Nanobody designs against an Omp19 domain protein from Histidinibacterium lentulum

The nanobody covered a surface of largely hydrophobic strands bordered by loops bearing acidic residues. The target was an alkaline proteinase inhibitor/outer membrane lipoprotein Omp19 domain-containing protein. Nothing was measured: all structures and binding effects came from computation.

Target: MAQPVAGAPPQGTAPAPASLQERLSGSRLDLREQGGDAEPMTMLLNADGTSQTSVAGLTLTARWQATGDQLCQTDVRFMGMPSDDPSPQCVRVAVSGDRITMTGPGSDGDPETMTGTITPL

Starting nanobody: QVQLQESGGGLVQAGGSLRLSCAASGTISSILFMGWYRQAPGKERELVASILSNGSINYADSVKGRFTISRDNAKNTVYLQMNSLKPEDTAVYYCAVLNLDLRGRLLLKFYWGQGTQVTVSS

Modelled complex:
Amino acid sequence: MAQPVAGAPPQGTAPAPASLQERLSGSRLDLREQGGDAEPMTMLLNADGTSQTSVAGLTLTARWQATGDQLCQTDVRFMGMPSDDPSPQCVRVAVSGDRITMTGPGSDGDPETMTGTITPL
Amino acid sequence: QVQLQESGGGLVQAGGSLRLSCAASGTISSILFMGWYRQAPGKERELVASILSNGSINYADSVKGRFTISRDNAKNTVYLQMNSLKPEDTAVYYCAVLNLDLRGRLLLKFYWGQGTQVTVSS
């Protein structure tokens, strides 16, 4: 088939790319530590702003919000127990198609990376 | 990364006792969960006993009254005292730890030990 017609304006009504908030709202993330032995985890990011992260049957819940390229969680609870640290818990996120990379500082200050997939809830 | 060192397994006659230990070391921030799982040949790995950071303890029904979990917070060590052992308790026992890495904050790090064999003969 021939090349697209030169000189036609692009369809300017194509939807703008979704914000990270819009892209992740109502999604399931299946994530694995890059270069490490930790068990894979599943994160549910509900459209109502709640989240659930599960690993090996253990559950952490929170409220989530994405701004720019950061995904943040607040009001973190583990198995119903609130966190002692009320500060937002944030990681940097990159999305390419159905793939997602999360990067945050590790316990020694070096970056830690989780990678995985995004699927709709 | 967290390393888990298990000890205390072995061969014991029915009715006997064993005590398992598991010491967690390495990059530890906040241990939210320590537990013991077991896997018998041909079966799924199952939770035997667990202790949460708030001290809450849970046991599988099959071991209640016979097994006791405890922890030493200063040593990041969890113990499983196993009394009145039965052949059905024969399995590889695995220590497991959930560490919340406060610097990486959204990253739940769940680790398994390599396992220790418990064999209960009749």

Numbering runs sequentially along each chain, without an antibody scheme. Each design was made from and compared with the best so far, the parent, which changed only where stated.

1. L107D + F110L was predicted to bind worse. Binder Leu107 had rested on target Met114, whereas aspartate put a negative charge near target Glu112. Binder Phe110 had formed a backbone hydrogen bond with target Glu39 and packed against Glu39, Val55, Ala56 and Leu58; leucine kept only Leu58. The pose shifted, and either mutation could have contributed.

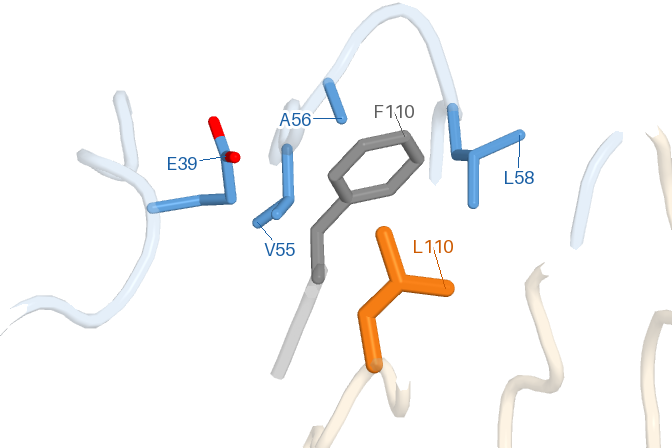
F110L beside target Glu39, Val55, Ala56 and Leu58, with the old side chain gray, the new one orange and the target's residues blue. Only one of the repeated predictions is pictured each time, with dashes for its possible hydrogen bonds; the text counts only contacts that most of the models share.

2. L52F + L106W + F110L was computed to be roughly neutral. In CDR2, Phe52 gained packing on target Phe78, Met79 and Met81. In CDR3, Trp106 traded target Leu71 and Gln73 for Met102, Gly104, Glu112 and Met114, keeping Val91. The larger aromatics may have offset the contacts again lost at binder position 110.

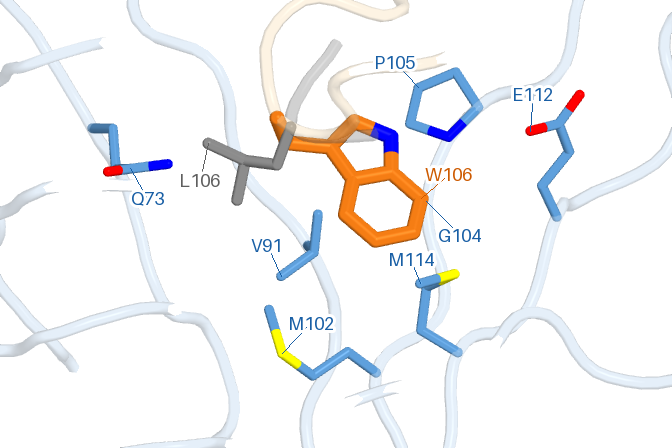
L106W with target Gln73, Val91, Met102, Glu112 and Met114.

3. The calculation strongly disfavored S53Y + R103L + Y111Q. Binder Arg103 had hydrogen-bonded to the backbone of target Ser107, which a leucine side chain cannot do, while the other two positions had made only glancing contact. No reliable pose emerged, leaving the cause unresolved.

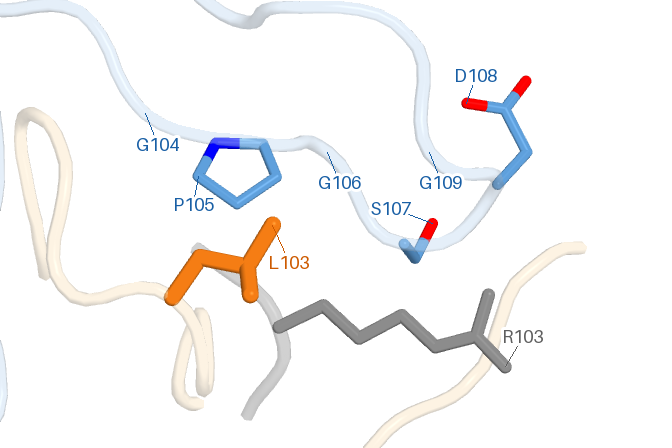
R103L laid onto the parent's pose, near target Pro105, Gly106 and Ser107.

4. R103Y was predicted to bind better and became the parent. Tyrosine gave up the hydrogen bond to target Ser107 and packed on Pro105, a plausible partner for an aromatic ring. Binder Gln1 and Tyr111 also gained contact with target Gly36 and Asp37, respectively, so the benefit may have been partly indirect.

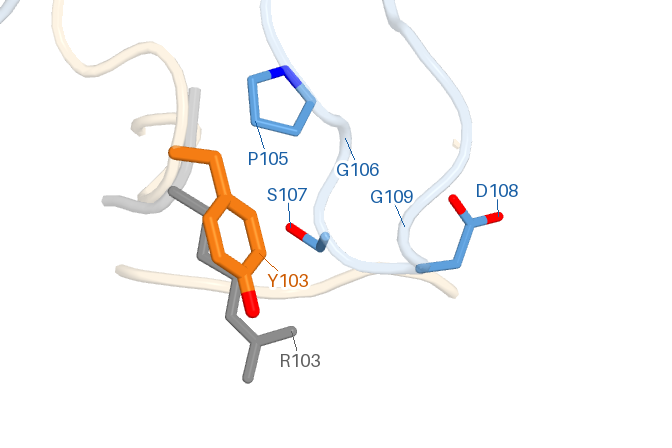
R103Y near target Pro105, Gly106 and Ser107.

5. R105M was computed to be unfavorable. Binder Arg105 had leaned on target Gln89, but methionine found no stable partner, and binder Gln1 left target Gly36. In this loop arrangement, the hydrophobic side chain apparently offered nothing in exchange.

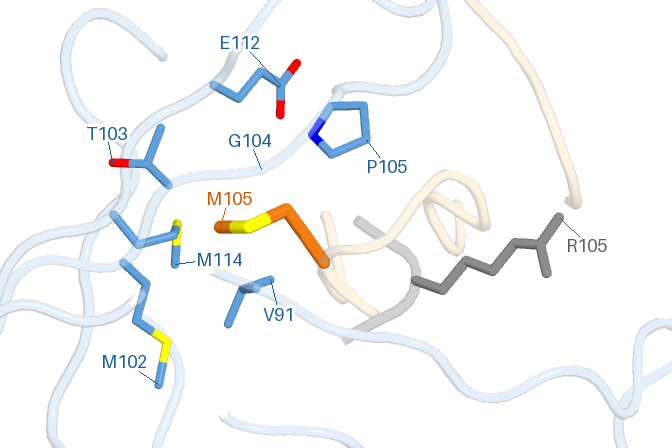
R105M with target Val91, Met102, Pro105 and Met114.

6. N54Q + L108N was predicted to bind much worse. Binder position 54 kept its contact with target Met81. Binder Leu108, however, had sat against target Thr53, Val55 and Leu60, and asparagine merely grazed Leu60. A polar amide on this greasy patch was the likelier problem, though it was not tested alone.

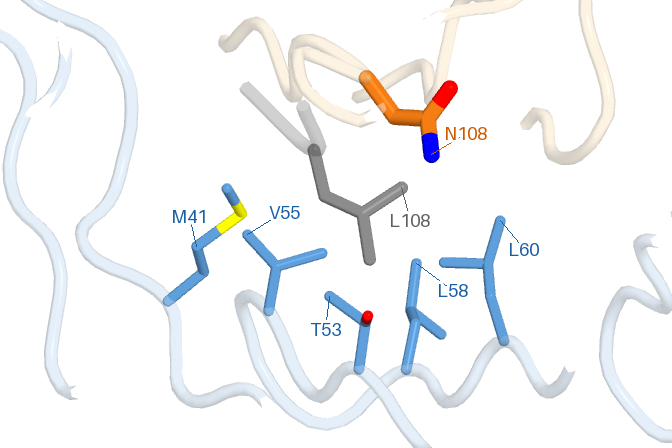
L108N with target Thr53, Val55 and Leu60.

7. The calculation favored I31K + F33W, which became the parent. In CDR1, Lys31 formed a salt bridge with target Asp84 where isoleucine had lacked a steady contact. The broader ring of Trp33 spanned target Leu58 and Phe78, where phenylalanine had reached only Leu58. The pose shifted, and binder Tyr37 gained a hydrogen bond to the backbone of target Ala56. Neither mutation could be credited separately.

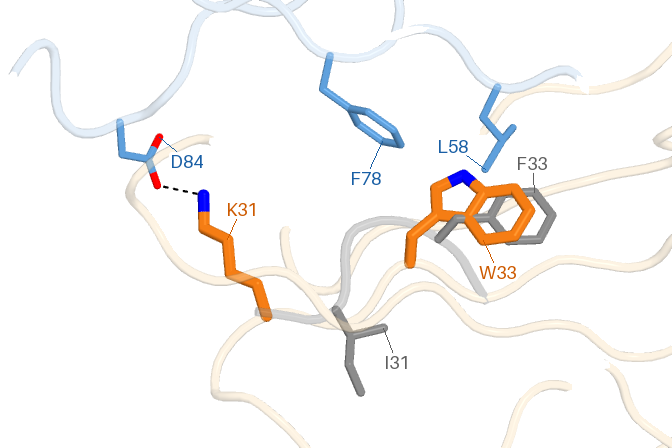
I31K + F33W with target Leu58, Phe78 and Asp84.

8. L98F + R105M was computed to be highly unfavorable. Binder Phe98 added target Val55 and Leu58 to leucine's contact with Phe78. Binder Arg105, which in this parent lay along target Pro105, Gly106 and Ser107, gave way to a methionine that only brushed Met41 and Gln73. Binder Leu106 and Leu107 also lost some contacts, suggesting a disturbed CDR3.

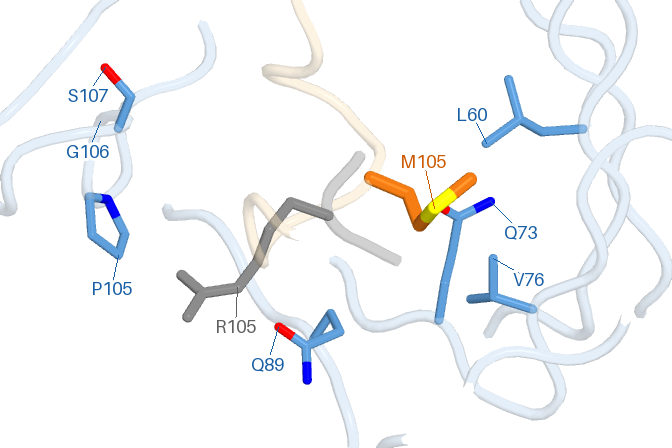
R105M with target Gln73, Pro105, Gly106 and Ser107.

9. G104A + F110D was strongly disfavored by the calculation. No dependable pose was found. Aspartate would replace the ring of binder Phe110 with a charge beside target Glu39 and a hydrophobic patch, a plausible mismatch. Binder Gly104 had made little contact, but alanine might have restricted the loop.

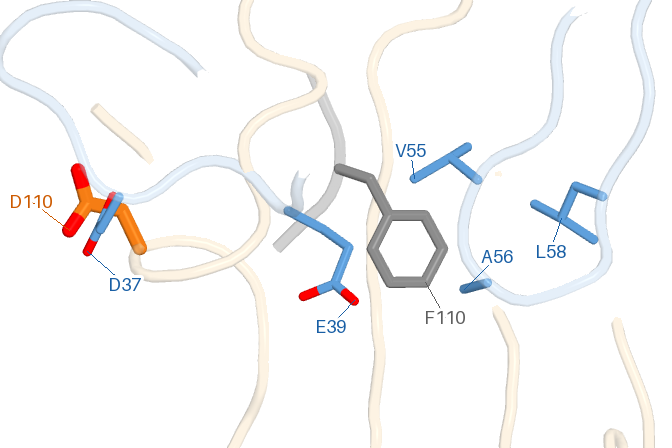
F110D laid onto the parent's pose, near target Glu39, Val55, Ala56 and Leu58.

10. For L98F + Y103R, the prediction was much worse binding. Binder Phe98 again reached more hydrophobic surface. Arg103 kept tyrosine's packing on target Asp85, adding a salt bridge there and a backbone hydrogen bond to Gln89. These gains did not explain the result, though binder residues 105, 107 and 108 each lost a contact, perhaps because the bulkier Phe98 displaced the loop.

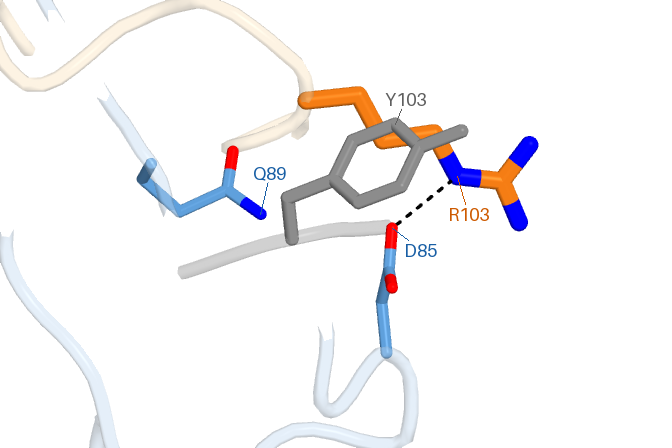
Y103R with target Asp85 and Gln89, the parent laid onto the new pose.

11. L100R + Y111E was computed to be very unfavorable. Binder Leu100 had packed on target Phe78, and binder Tyr111 on target Asp37 and Ala38. Neither charged replacement held a contact. Arginine probably suited the hydrophobic site poorly, and the acidic loop may have repelled glutamate.

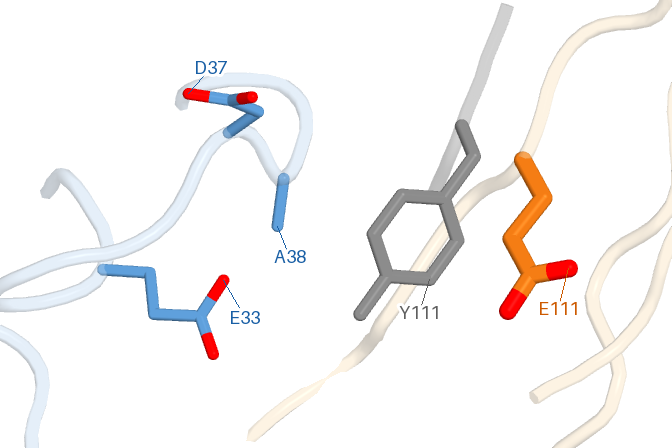
Y111E near target Glu33, Asp37 and Ala38.

12. The calculation disfavored R105P. Binder Arg105 had run along target Pro105, Gly106 and Ser107, and proline made no lasting contact. Its short, rigid ring presumably could not replace that packing.

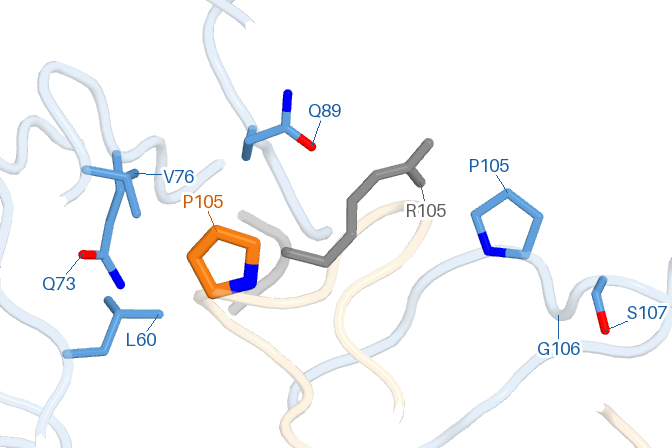
R105P near target Gln89, Pro105, Gly106 and Ser107.

13. S56L + N99K + L106D was predicted to bind far worse. Binder Leu56 gained packing on target Met81, but Lys99 lost asparagine's backbone hydrogen bond to target Ser107 and contact with Asp108. Binder Leu106 had covered target Leu71, Gln73, Gln89 and Val91; aspartate instead hydrogen-bonded to Ser107, close to the like charge of Glu112. Lost packing and repulsion were both plausible costs.

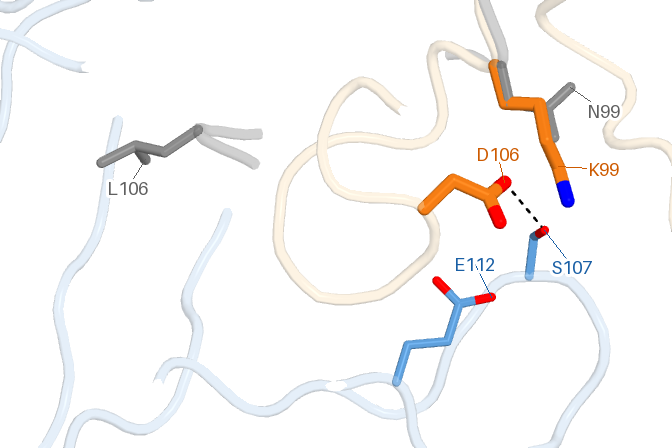
L106D + N99K with target Ser107 and Glu112, the parent laid onto the new pose.

14. K31I + Y103R + L107I was heavily disfavored by the calculation. Binder position 31 lost its salt bridge to target Asp84, and position 103 moved from target Asp85 to Pro105. Isoleucine at 107 kept target Val91 and Met114 but lost Met102, Gly104, Glu112 and a backbone hydrogen bond with Ser107. Branching near the backbone may have fitted poorly, although the effects could not be separated.

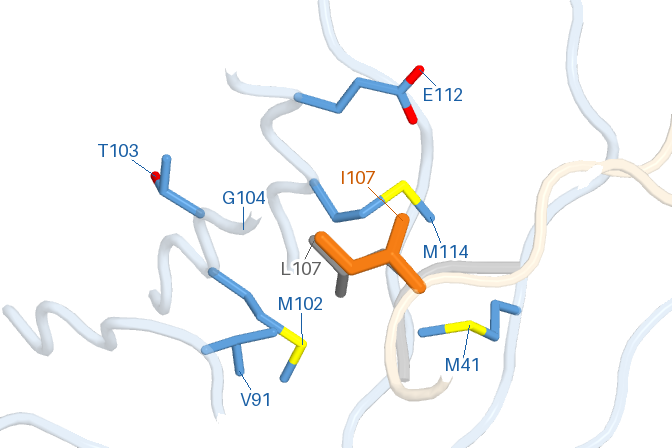
L107I with target Val91, Met102, Gly104, Glu112 and Met114.

15. Much worse binding was predicted for S29R + R105Y + F110Y. Arg29 loosened serine's contact with target Asp108. Binder Tyr105 left the target's Pro105 loop for Leu60, Val76, Ser83 and Gln89. Binder Tyr110 kept the hydrophobic contacts but lost target Glu39, including the backbone hydrogen bond, and neighboring Tyr111 came off the target, suggesting that this end of CDR3 had lifted.

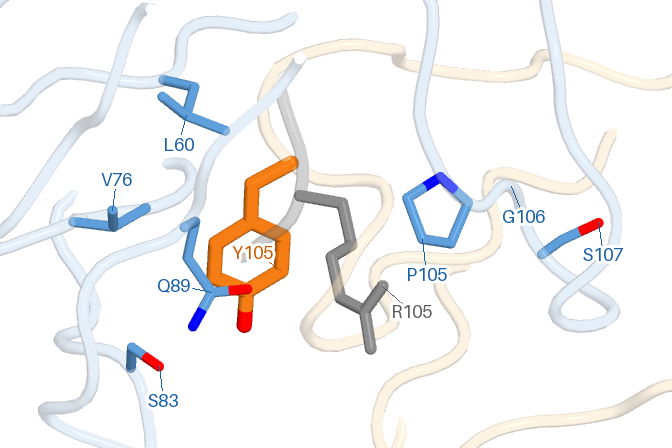
R105Y with target Leu60, Val76, Ser83, Gln89 and Pro105.

16. Y103R + G104S + R105M was computed to be favorable and became the parent. Binder Arg103 left target Asp85, and both it and Ser104, like the earlier glycine, touched the target only lightly. The pose shifted, and Met105 left the target's Pro105 loop to settle on Met43, Leu71, Gln73 and Val91, much of the patch binder Leu106 had occupied. Methionine had found no such seat in designs 5 and 8, so its fit probably depended on the neighboring mutations.

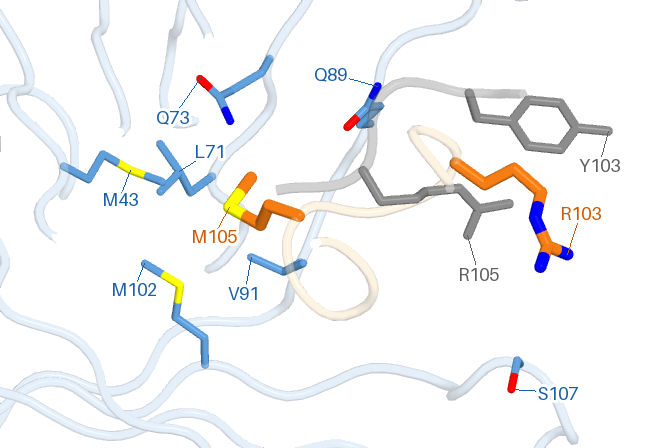
Y103R + R105M with target Met43, Leu71, Gln73, Gln89 and Val91.

17. The calculation strongly disfavored L98V + Y111I. Binder Leu98 had bridged target Leu58 and Phe78, and binder Tyr111 had lain on target Asp37 and Ala38. Both smaller replacements lost contact, probably for lack of reach. The pose shifted, and binder Gln1 lost its hydrogen bonds to target Asp37.

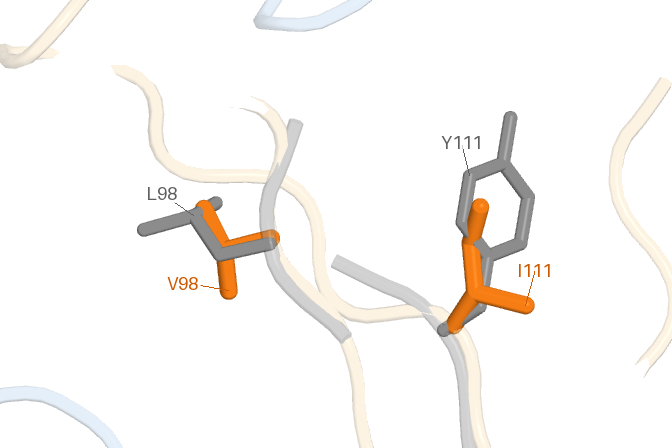
L98V + Y111I, with the parent laid onto the new pose and no target residue close enough to draw.

Design 16 was the best overall, with a confidently modelled interface, and was predicted to bind far better than the start. It carried I31K + F33W + G104S + R105M, with position 103 back at arginine.

Final nanobody: QVQLQESGGGLVQAGGSLRLSCAASGTISSKLWMGWYRQAPGKERELVASILSNGSINYADSVKGRFTISRDNAKNTVYLQMNSLKPEDTAVYYCAVLNLDLRSMLLLKFYWGQGTQVTVSS

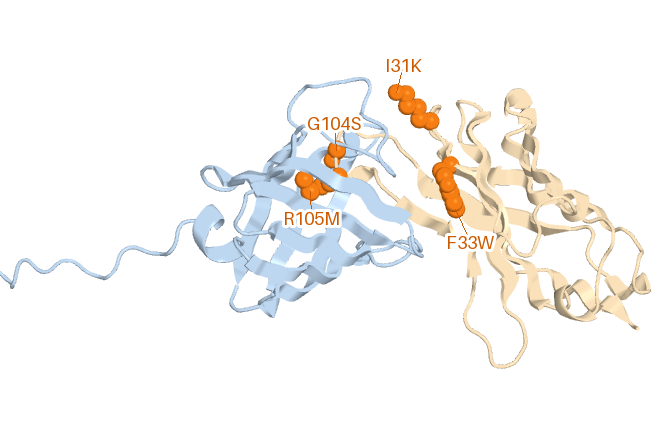
The final complex, with the target pale blue, the binder pale orange and side chains that differ from the start as orange spheres.

The predictions favored a hydrophobic CDR3 lying across the target's strands. Binder Met105, in its rearranged loop, covered target Met43, Leu71 and Val91; binder Leu106 covered target Met102 and Met114; and binder Leu108 covered target Met41 and Leu60. Binder Trp33, Leu98 and Leu100 gathered around target Phe78. At the acidic rim, the favored design paired binder Lys31 with target Asp84 and binder Lys109 with target Glu33 and Glu112. Binder Phe110, Tyr111 and Trp112 lined the target loop from Asp37 to Glu39, with Phe110 also reaching Val55, Ala56 and Leu58.

The calculation disfavored designs with acidic residues at binder positions 106, 107, 110 or 111, asparagine at 108, arginine at 100, or a larger or smaller residue at 98, although each came with other mutations. Positions 103 to 105 were best judged together, since a mutation disfavored alone belonged to the best predicted combination.